# Building a minibinder against a bacterial riboflavin biosynthesis protein

The target is a riboflavin biosynthesis protein from Eubacteriales, possibly one domain of it. Proteins of this family help bacteria make flavin cofactors.

Target sequence: MIDITENIIPIPPTATALGFFDGLHLGHMKVVEECFRHGGLCPAMFTFHSNTALPKRERIENLLTNDMKLEKLAEAGVQYIYSPDFNSVCDYTARDFIEKVLVKIMNAKVVVCGFDFRLGAGGGSDAEELKCICREYGINVVIIPPFSLDGCVVHSTAIKNLIKSGEIAKANKLLGYDFSIEGRVIEGNRIGRTIGSPTINQRFPENIVMPRFGVYKSVTYLDGRVMPSVTNIGVKPTVDYKDSPLAETHIMDFDGDLYGRTLRVSLLDFIRPERRFDSVGELKAQLDKDKITAKQ

The site combines the target's first strand, Met1 to Asp3, the loop from Glu6 to Pro12, and a helix carrying Asp67, Leu70, Glu71, Ala74 and Glu75. Tyr80, Glu182, Arg261 and Thr262 lie at its edges. It is greasy in places (Met1, Ile2, Ile9, Leu70) and strongly acidic in others.

The binder is an 85-residue minibinder with one long helix followed by strands.

Starting sequence: SNEELRRFLERLLEFLRELRGKYQIVRVRYRGRSIRLWVRSSRPFTEEQLRRLERFFEDSLGPPPERVEREDGEYRVRYDIRLPR

Predicted complex (target, then binder):
Amino acid sequence: MIDITENIIPIPPTATALGFFDGLHLGHMKVVEECFRHGGLCPAMFTFHSNTALPKRERIENLLTNDMKLEKLAEAGVQYIYSPDFNSVCDYTARDFIEKVLVKIMNAKVVVCGFDFRLGAGGGSDAEELKCICREYGINVVIIPPFSLDGCVVHSTAIKNLIKSGEIAKANKLLGYDFSIEGRVIEGNRIGRTIGSPTINQRFPENIVMPRFGVYKSVTYLDGRVMPSVTNIGVKPTVDYKDSPLAETHIMDFDGDLYGRTLRVSLLDFIRPERRFDSVGELKAQLDKDKITAKQ
Amino acid sequence: SNEELRRFLERLLEFLRELRGKYQIVRVRYRGRSIRLWVRSSRPFTEEQLRRLERFFEDSLGPPPERVEREDGEYRVRYDIRLPR
């Protein structure tokens, strides 16, 4: 996949997907998949950088980092991507967006968007208005209807609420992939080594939706291997008052040093909430149970 | 030209696919008389693969990359390349 965001180059005629694509969930993938049904056109993507595109920033809680989003699109077979910052295009009229982005940059002949897509200053134009205006430029617009699974419309807000409640297995079903964190392994405490359960520590990504605090069945991706693991999500206060959420992962049948490595951990299922223990013996017993539960 | 750059990037993607990557992301930025390339793959690059990629740049553009930086556990490599005249 060629990312043309920082250096716009001439590209072949495209079938371009449009959207924010927060999470690239199963509903979003219906939009992306349609781009491959237009023979003679290159499948392409217009989206926004995932961090600052929202006009009302009560919170930034993405389902994917921008890098994870790009990876999924490249894996799907998208050939070209343009992902500008929202502020660079937010003042465009619908016609300006079509002329300056879809025609000039994307060389679009087909445009694919969801039923709920909006464009223009203040979101004043809907998908049907986009379709109408695009006809003036020889661009065909395909509008994808809502996608439902198990009688429920799949959308990013519902998935985020499932993750926040700890219903990670249900969220993963709606996503079509496992909710993951990626980060550099930092120093952890030594107590896990003393009780035969060494852990790696990662700061939870700043702009990613926070799952319910507790213990999760997980997998860790290490050197092309998928390693069964157990991950605790919680807050560990420090003397320097860095009350940042931490992911503490025990990789089963592994005791090597991974400090400074960048690793991906996927959450598969919620095991239990965090507990307070009266002794190291009780903590060890519970961690041994968690390992058994995570193997199931 | 921009057309020549696009053709080079397409050849680079084809070469990267032959190095056994399932997906590759290539980003380019002009830096005066040079370009900066970010190449990301589905698998960490081996030393052999990095040597082959550097030979690809030499064969395609003339001089070897001026600067090579490995990022993100060798899943991502940054090349600073002087454009031929």

In the starting model, binder Leu9 and Leu13, on the helix, covered target Ile2, and Leu13 also reached Met1. The binder's first strand paired with the target's first strand through the backbones of Gln24 and Val26, while Ile25 sat against Met1, Leu70 and Ala74. Binder arginines 27, 29, 40 and 76 formed salt bridges with target acids. The structures are computed, and so are the binding changes, which reflect how a structure prediction model rated each variant's interface; nothing here was measured.

## Leucine 9 to threonine, leucine 13 to tyrosine, tyrosine 23 to arginine

Leucine 9 to threonine, leucine 13 to tyrosine and tyrosine 23 to arginine, made together, gave a worse predicted binder, so the parent sequence was kept. Thr9 still touched target Ile2, but Tyr13 kept only Met1 of the Met1 and Ile2 pair that Leu13 had covered. In the loop after the helix, Tyr23 had hydrogen-bonded to Glu71 and lain against Glu71, Ala74 and Glu75; Arg23 only grazed Ala74 and Glu75. Binder Arg6 also lost its contacts with Ile9 and Pro10. The reduced contact around positions 13 and 23 may explain the decline, but the three replacements cannot be separated.

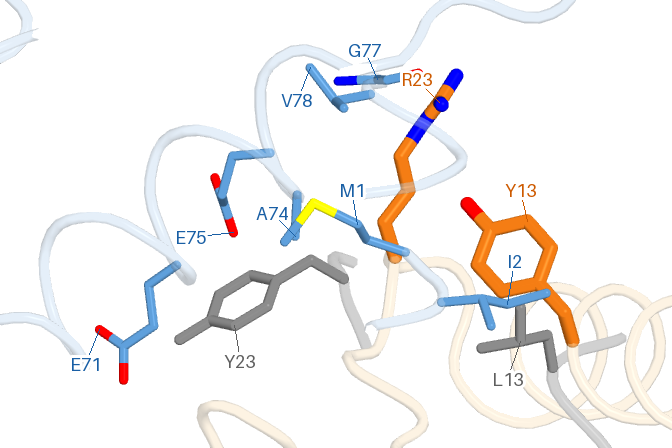
Close-up of tyrosine 23 to arginine and leucine 13 to tyrosine near target Met1, Ile2, Glu71, Ala74 and Glu75, with the old side chains gray, the new ones orange and the target's residues blue. Only one of the repeated predictions is pictured each time, with dashes for its possible hydrogen bonds; a bond that most other predictions lack is treated as absent in the text.

## Leucine 9 to arginine, leucine 13 to phenylalanine

It was the variant with leucine 9 to arginine and leucine 13 to phenylalanine that was assessed next, and its predicted binding was far weaker than that of the parent sequence, which stayed in place. Both positions lie on the helix face that covers target Ile2, with Leu13 also reaching Met1. The model did not settle on a reliable placement for this variant, so there are no new contacts to interpret. A likely contributor is the charge of Arg9, which suits a greasy neighbor such as Ile2 poorly, though Phe13 changed at the same time.

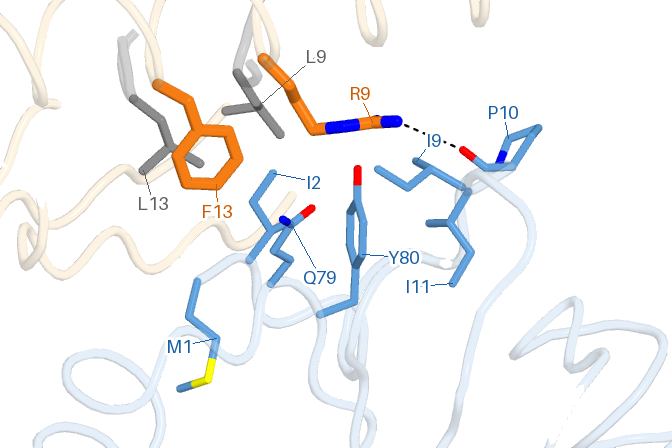
Close-up of leucine 13 to phenylalanine and leucine 9 to arginine, with target Met1, Ile2, Ile9, Pro10 and Tyr80 among the residues drawn.

## Leucine 13 to phenylalanine

Scoring of leucine 13 to phenylalanine alone placed its predicted binding below that of the parent sequence, and the replacement was dropped. Leu13, in the binder's helix, had touched both Met1 and Ile2 of the target's first strand. Phe13 kept Met1 and lost Ile2. Both side chains are nonpolar, so polarity is not the issue; the larger aromatic ring may simply fit this spot less well. As a single replacement, this variant shows that the change at 13 was unfavorable by itself in the model, though the decline was smaller than when Arg9 came with it.

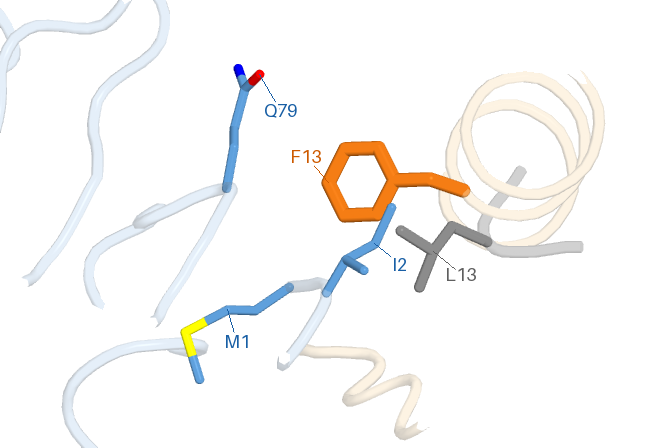
Close-up of leucine 13 to phenylalanine beside target Met1, Ile2 and Gln79.

## Isoleucine 25 to phenylalanine, valine 26 to isoleucine, arginine 29 to tyrosine

Relative to the parent sequence, isoleucine 25 to phenylalanine, valine 26 to isoleucine and arginine 29 to tyrosine together made the design a poorer predicted binder, and none was carried forward. All three lie on the binder's first strand. Phe25 held on to target Met1 and Leu70 but lost Ala74. Ile26 preserved the backbone pairing with Met1 and Asp3. Arg29 had formed a salt bridge with target Glu6, whereas Tyr29 only skimmed Glu6 and Asn7. New salt bridges from binder Arg40 to Glu182 and from binder Glu74 to Arg261 did not rescue the prediction. Losing a positive charge beside Glu6 is a plausible cause, but not an isolated one.

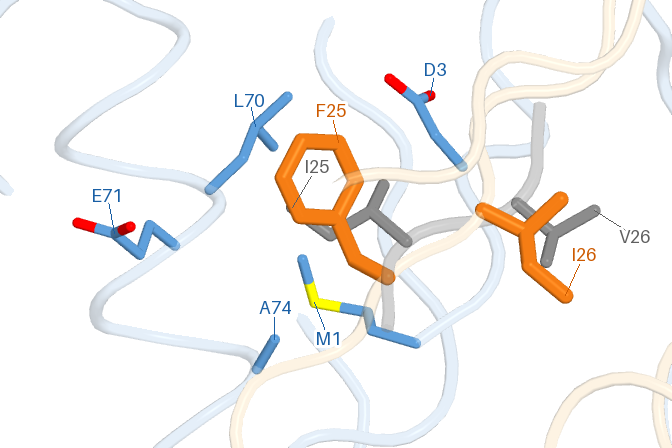
Close-up of isoleucine 25 to phenylalanine and valine 26 to isoleucine, with target Met1, Asp3, Leu70, Glu71 and Ala74.

## Tyrosine 75 to arginine

Tyrosine 75 to arginine: a better predicted binder, and the new parent sequence. Tyr75 sat in a loop between the binder's later strands and had no steady contact with the target. Arg75 formed a salt bridge with target Glu182, although it also came near the like-charged Arg264. Elsewhere, binder Arg27 lost its salt bridge with Asp3, and Tyr30 exchanged side-chain contact with Asn7 for a backbone hydrogen bond to it. The new pairing of opposite charges at Glu182 probably outweighed these costs. Because this was a single replacement, the predicted gain belongs to it.

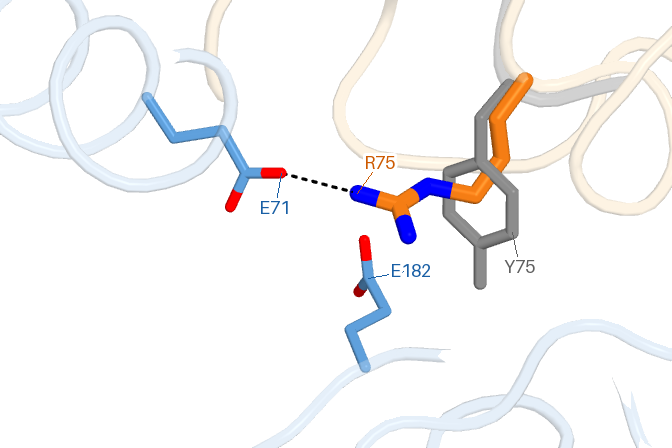
Close-up of tyrosine 75 to arginine, with target Glu71 and Glu182.

## Arginine 6 to alanine, tyrosine 30 to valine

It was the variant with arginine 6 to alanine and tyrosine 30 to valine that was assessed here, and its predicted binding was stronger than that of the parent sequence; both replacements were carried forward. On the helix, Ala6 still lay against target Ile9, as Arg6 had. On the first strand, Val30 rested against Asn7, where Tyr30 had made a backbone hydrogen bond. Binder Leu5 newly reached Ile9, and Lys22 reached Glu75. A small nonpolar residue at 6 may suit the greasy surroundings of Ile9 better than a charged one, but the gain cannot be divided between the two replacements. Leu13 lost its contact with Ile2 here, so that contact was not decisive by itself.

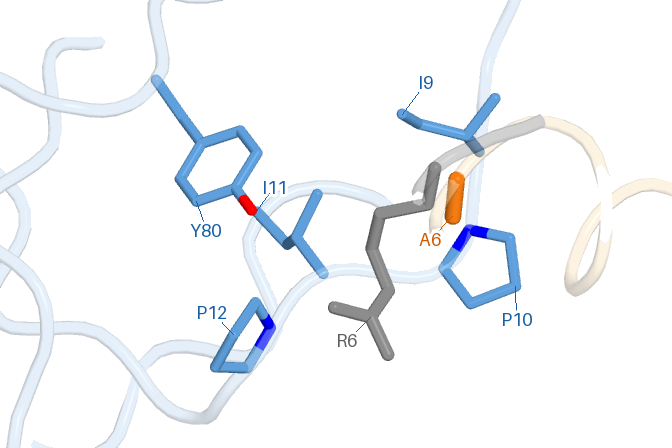
Close-up of arginine 6 to alanine, with target Ile9, Pro10, Ile11, Pro12 and Tyr80.

## Lysine 22 to glycine, isoleucine 25 to alanine, arginine 27 to phenylalanine

Scoring of lysine 22 to glycine, isoleucine 25 to alanine and arginine 27 to phenylalanine against the target placed the variant's predicted binding far below that of the parent sequence, which was retained. Gly22 lost Lys22's contact with target Glu75. Ala25 touched Ala74 and Glu75 but gave up Met1 and Leu70. Phe27 reached Met1, Asp3 and Leu70, whereas Arg27 had lain against Asp3 and Glu6. The whole binder shifted, and Val28 took up backbone pairing with Met1 and Asp3. The smaller side chain at 25 may have weakened the greasy center of the interface, but with three replacements and a moved binder this remains tentative.

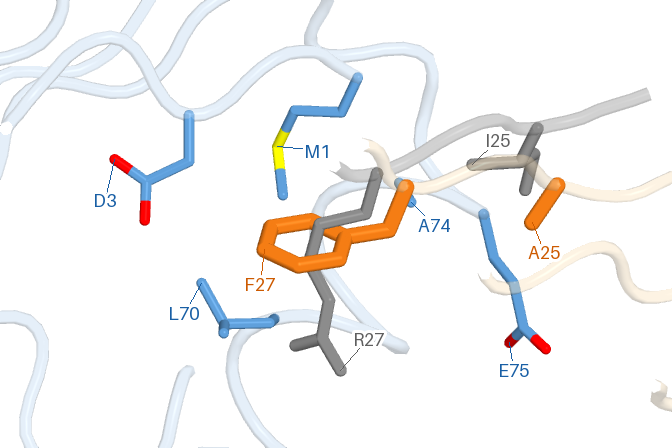
Close-up of isoleucine 25 to alanine and arginine 27 to phenylalanine, the old binder laid onto the new pose, with target Met1, Asp3, Leu70, Ala74 and Glu75.

## Valine 28 to alanine, arginine 76 to lysine

Relative to the parent sequence, valine 28 to alanine with arginine 76 to lysine made a far poorer predicted binder, and neither was kept. Val28, on the first strand, had only brushed target Asp3, Glu6 and Asn7; Ala28 instead formed backbone hydrogen bonds with Met1 and Asp3. On the last strand, Arg76 had paired with Asp67, and Lys76 paired with Glu71, so the positive charge still found an acid. The binder shifted again, and Tyr23 lost its hydrogen bond to Glu71. The contacts do not show which replacement was responsible, or why the drop was so large.

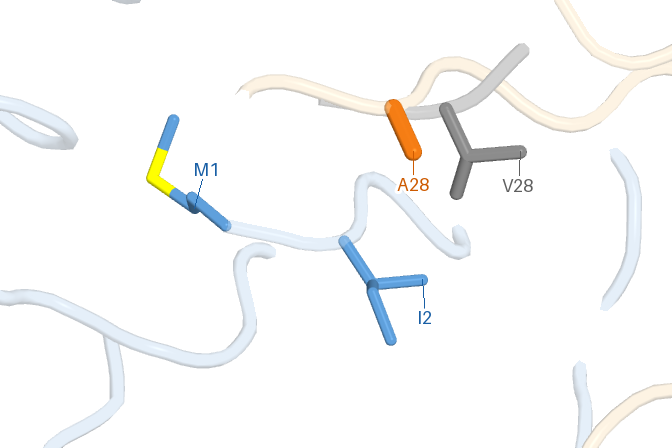
Close-up of valine 28 to alanine, the old binder laid onto the new pose, with target Met1 and Ile2.

## Asparagine 2 to threonine, arginine 29 to phenylalanine

Asparagine 2 to threonine with arginine 29 to phenylalanine: a far worse predicted binder, leaving the parent sequence unchanged. At the start of the helix, Thr2 lay against target Pro10 just as Asn2 had. On the first strand, Arg29 had both contacted Glu6 and formed a salt bridge with it, while Phe29 merely grazed Glu6 and Asn7. Arg27 also lost its contact with Glu6, although Leu13 regained Ile2. The loss of charge pairing at Glu6 is the likelier explanation, since an uncharged ring cannot replace it, but position 2 changed as well.

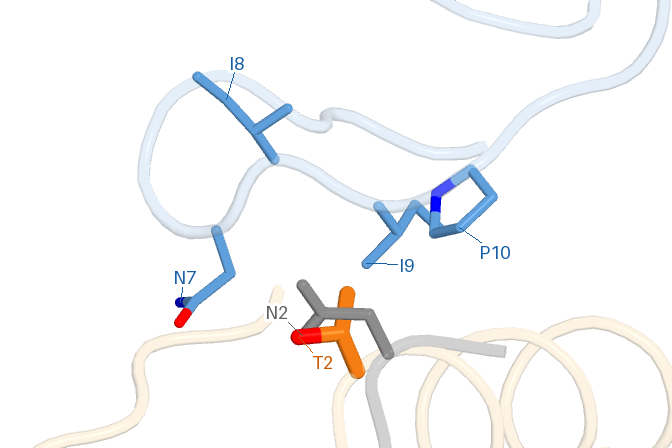
Close-up of asparagine 2 to threonine, with target Asn7, Ile8, Ile9 and Pro10.

## Glutamate 3 to arginine, tyrosine 23 to phenylalanine, aspartate 72 to glutamate

It was the variant with glutamate 3 to arginine, tyrosine 23 to phenylalanine and aspartate 72 to glutamate that came next, and its predicted binding was stronger than that of the parent sequence. All three were carried forward. At the start of the helix, Arg3 made the same slight contact with target Pro10 as Glu3. Phe23 kept its place against Glu71 and Ala74 but lost the tyrosine's hydrogen bond to Glu71. Asp72 had lain near the like-charged Glu182 and against Thr262; Glu72 had no steady contact. Relief of the repulsion at Glu182 may have helped, but the three effects were not separated.

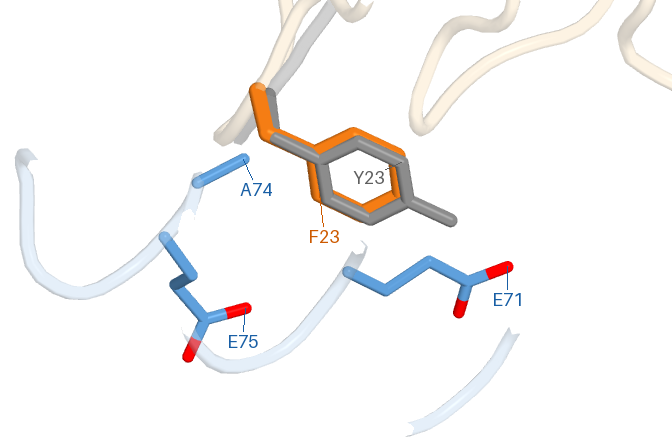
Close-up of tyrosine 23 to phenylalanine, with target Glu71, Ala74 and Glu75.

## Valine 26 to tryptophan

Scoring of valine 26 to tryptophan placed its predicted binding far below that of the parent sequence, and it was rejected. Position 26 is in the middle of the binder's first strand, where its backbone pairs with target Met1 and Asp3. Trp26 kept that pairing, yet contacts elsewhere disappeared: Glu10 with Tyr80, Lys22 with Glu75, and Arg27 with Glu6. The much greater bulk of tryptophan was probably hard to accommodate here. This was a single replacement, so preserving the backbone hydrogen bonds was evidently not enough in the model.

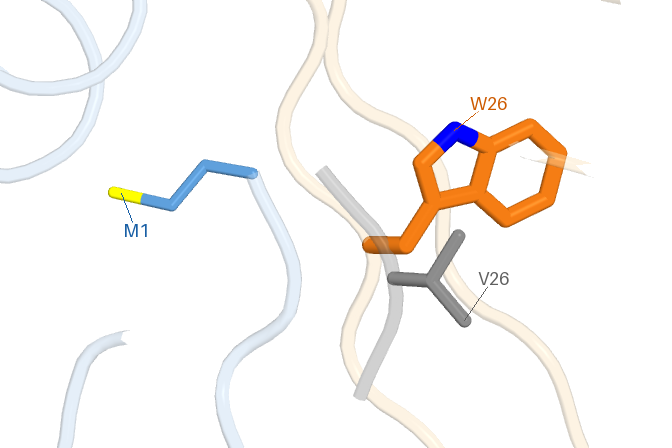
Close-up of valine 26 to tryptophan beside target Met1.

## Glycine 73 to aspartate

Relative to the parent sequence, glycine 73 to aspartate made the design a poorer predicted binder, and the glycine was kept. Position 73 lies on the binder's third strand, and neither residue had a steady contact with the target. Farther away, Arg27 gained a salt bridge with target Glu6 while Arg29 lost some contact with the same residue. These small exchanges do not explain the decline.

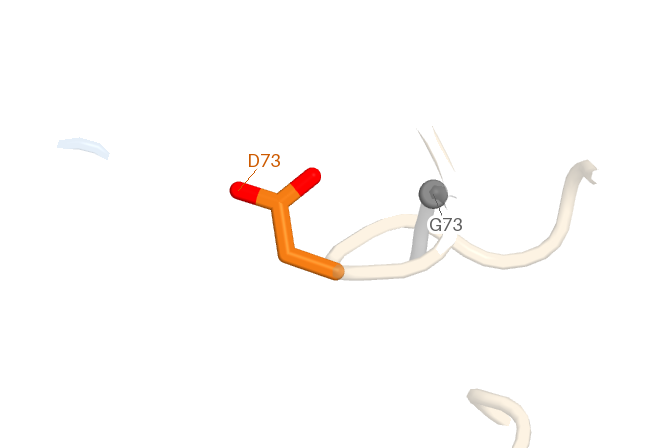
Close-up of glycine 73 to aspartate, where no target residue is close enough to be drawn.

## Phenylalanine 23 to lysine, arginine 40 to methionine, glycine 73 to aspartate

Phenylalanine 23 to lysine, arginine 40 to methionine and glycine 73 to aspartate: a worse predicted binder, so the parent sequence stood. Phe23 had covered target Glu71 and Ala74, while Lys23 only skimmed Ala74 and Gly77. Arg40, on the second strand, had formed salt bridges with Asp67 and Glu71; Met40 lay against Asp67 and Leu70 without any charge pairing. Asp73 again had no steady contact. Losing Arg40's charge beside two acids probably hurt, but Asp73 had already been unfavorable alone, so the blame is shared at best.

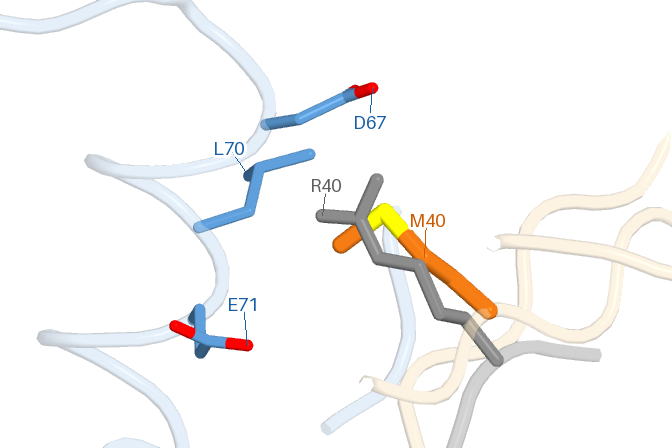
Close-up of arginine 40 to methionine, with target Asp67, Leu70 and Glu71.

## Phenylalanine 23 to tyrosine, glutamine 24 to tyrosine

It was the variant with phenylalanine 23 to tyrosine and glutamine 24 to tyrosine that was assessed here, and its predicted binding was about on par with that of the parent sequence, which was retained. Tyr23 restored the hydrogen bond to target Glu71 and lay against Glu71, Ala74 and Glu75. Tyr24 kept the backbone pairing with Met1 that Gln24 had made. Against this, Lys22 lost Glu75, and contacts of Arg27 and Arg29 with Glu6 were rearranged. An aromatic ring at 23 appears acceptable with or without the hydroxyl, although an effect of Tyr24 could be hidden in the balance.

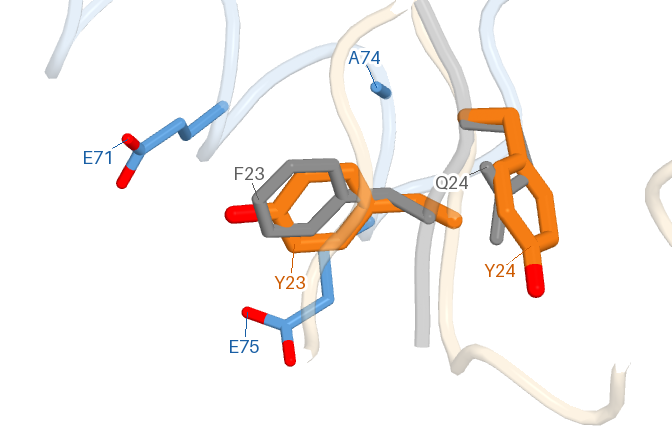
Close-up of phenylalanine 23 to tyrosine and glutamine 24 to tyrosine, with target Glu71, Ala74 and Glu75.

## Leucine 9 to lysine

Scoring of leucine 9 to lysine placed its predicted binding far below that of the parent sequence, and the leucine stayed. Leu9 had rested against target Ile2 from the middle of the helix. With Lys9, the model no longer gave a dependable placement, so no replacement contacts can be described. The likely reason is that a charged side chain is a poor partner for nonpolar Ile2. Here position 9 changed alone, which makes the case against a positive charge there much clearer than the earlier arginine variant could.

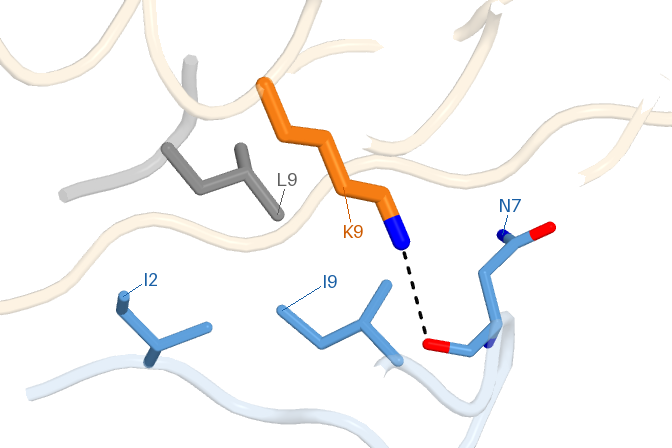
Close-up of leucine 9 to lysine, with target Ile2, Asn7 and Ile9.

## Isoleucine 25 to valine, arginine 40 to methionine, serine 42 to glutamine

Relative to the parent sequence, isoleucine 25 to valine, arginine 40 to methionine and serine 42 to glutamine made a poorer predicted binder, and all three were set aside. Val25 kept target Met1 and Leu70 but lost Glu71 and Ala74. Met40 again gave up the salt bridges with Asp67 and Glu71 in exchange for contact with Asp67 and Leu70. Gln42, in a loop, gained a hydrogen bond to Glu75 where Ser42 had made no steady contact. That gain did not offset the rest, and the lost charge at 40 is a reasonable suspect, alongside the shorter side chain at 25.

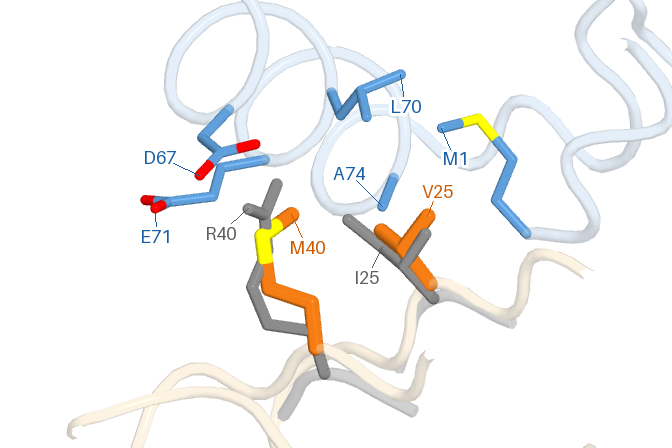
Close-up of isoleucine 25 to valine and arginine 40 to methionine, with target Met1, Asp67, Leu70, Glu71 and Ala74.

## Leucine 9 to aspartate, phenylalanine 23 to leucine, valine 28 to lysine

Leucine 9 to aspartate, phenylalanine 23 to leucine and valine 28 to lysine: a far worse predicted binder, and the parent sequence was left as it was. Leu9 had covered target Ile2, Phe23 had lain against Glu71 and Ala74, and Val28 had lightly touched Asp3, Glu6 and Asn7. The model gave no trustworthy arrangement for the variant, so its contacts cannot be compared. Asp9 places a charge next to greasy Ile2, which probably contributed, but the effects of Leu23 and Lys28 remain unknown.

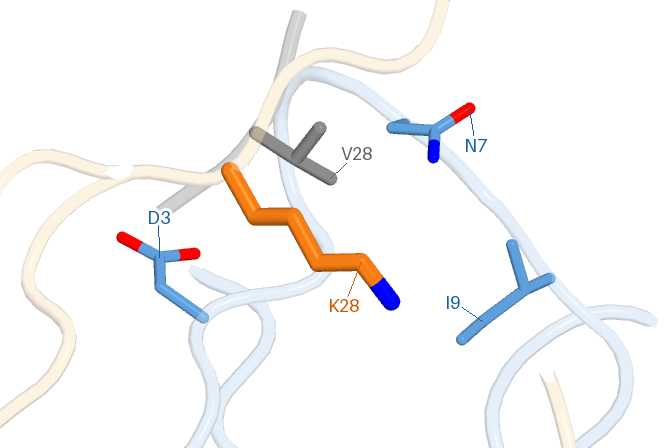
Close-up of valine 28 to lysine, with target Asp3, Asn7 and Ile9.

## The best design and what this target wants

The best design overall was the parent sequence carrying arginine at 3, alanine at 6, phenylalanine at 23, valine at 30, glutamate at 72 and arginine at 75. Its predicted binding was far stronger than that of the starting design.

Best sequence: SNRELARFLERLLEFLRELRGKFQIVRVRVRGRSIRLWVRSSRPFTEEQLRRLERFFEDSLGPPPERVEREEGERRVRYDIRLPR

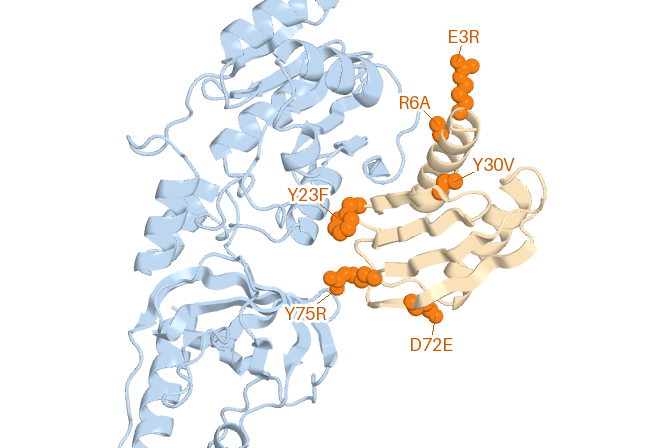
The whole final complex, with the target pale blue, the binder pale orange and the side chains that differ from the start shown as orange spheres.

On the helix, the predictions favor leucine at 9 against target Ile2. Lysine there was strongly unfavorable alone, and the arginine and aspartate variants also did badly, though in company. Leucine is likewise favored at 13 near Met1, where phenylalanine alone was worse. Alanine at 6 fits beside Ile9, but its share of the gain is unproven.

On the first strand, the backbone pairing with Met1 and Asp3 appears in the best model, but it does not guarantee good predicted binding. Valine suits 26, and tryptophan should be avoided there. Isoleucine is the safest choice at 25: phenylalanine, alanine and valine each appeared in poorer variants, always with other replacements. At 23, the two aromatic residues, tyrosine and phenylalanine, were compatible with the best predictions, while arginine, lysine and leucine occurred only in weaker combinations.

The acidic patches favor positive partners. Arginine at 75, near Glu182, has the clearest support, having helped alone. Arginine at 29 near Glu6 and at 40 near Asp67 and Glu71 also seems worth keeping, since every variant that lost either charge was predicted to be worse, though never in isolation. Glycine should stay at 73, even though the contacts do not say why. In short, the predictions favor a nonpolar helix face over Ile2, a compact first strand beside Met1, and arginines around the acidic rim, and they argue against charge at 9 and excess bulk at 26.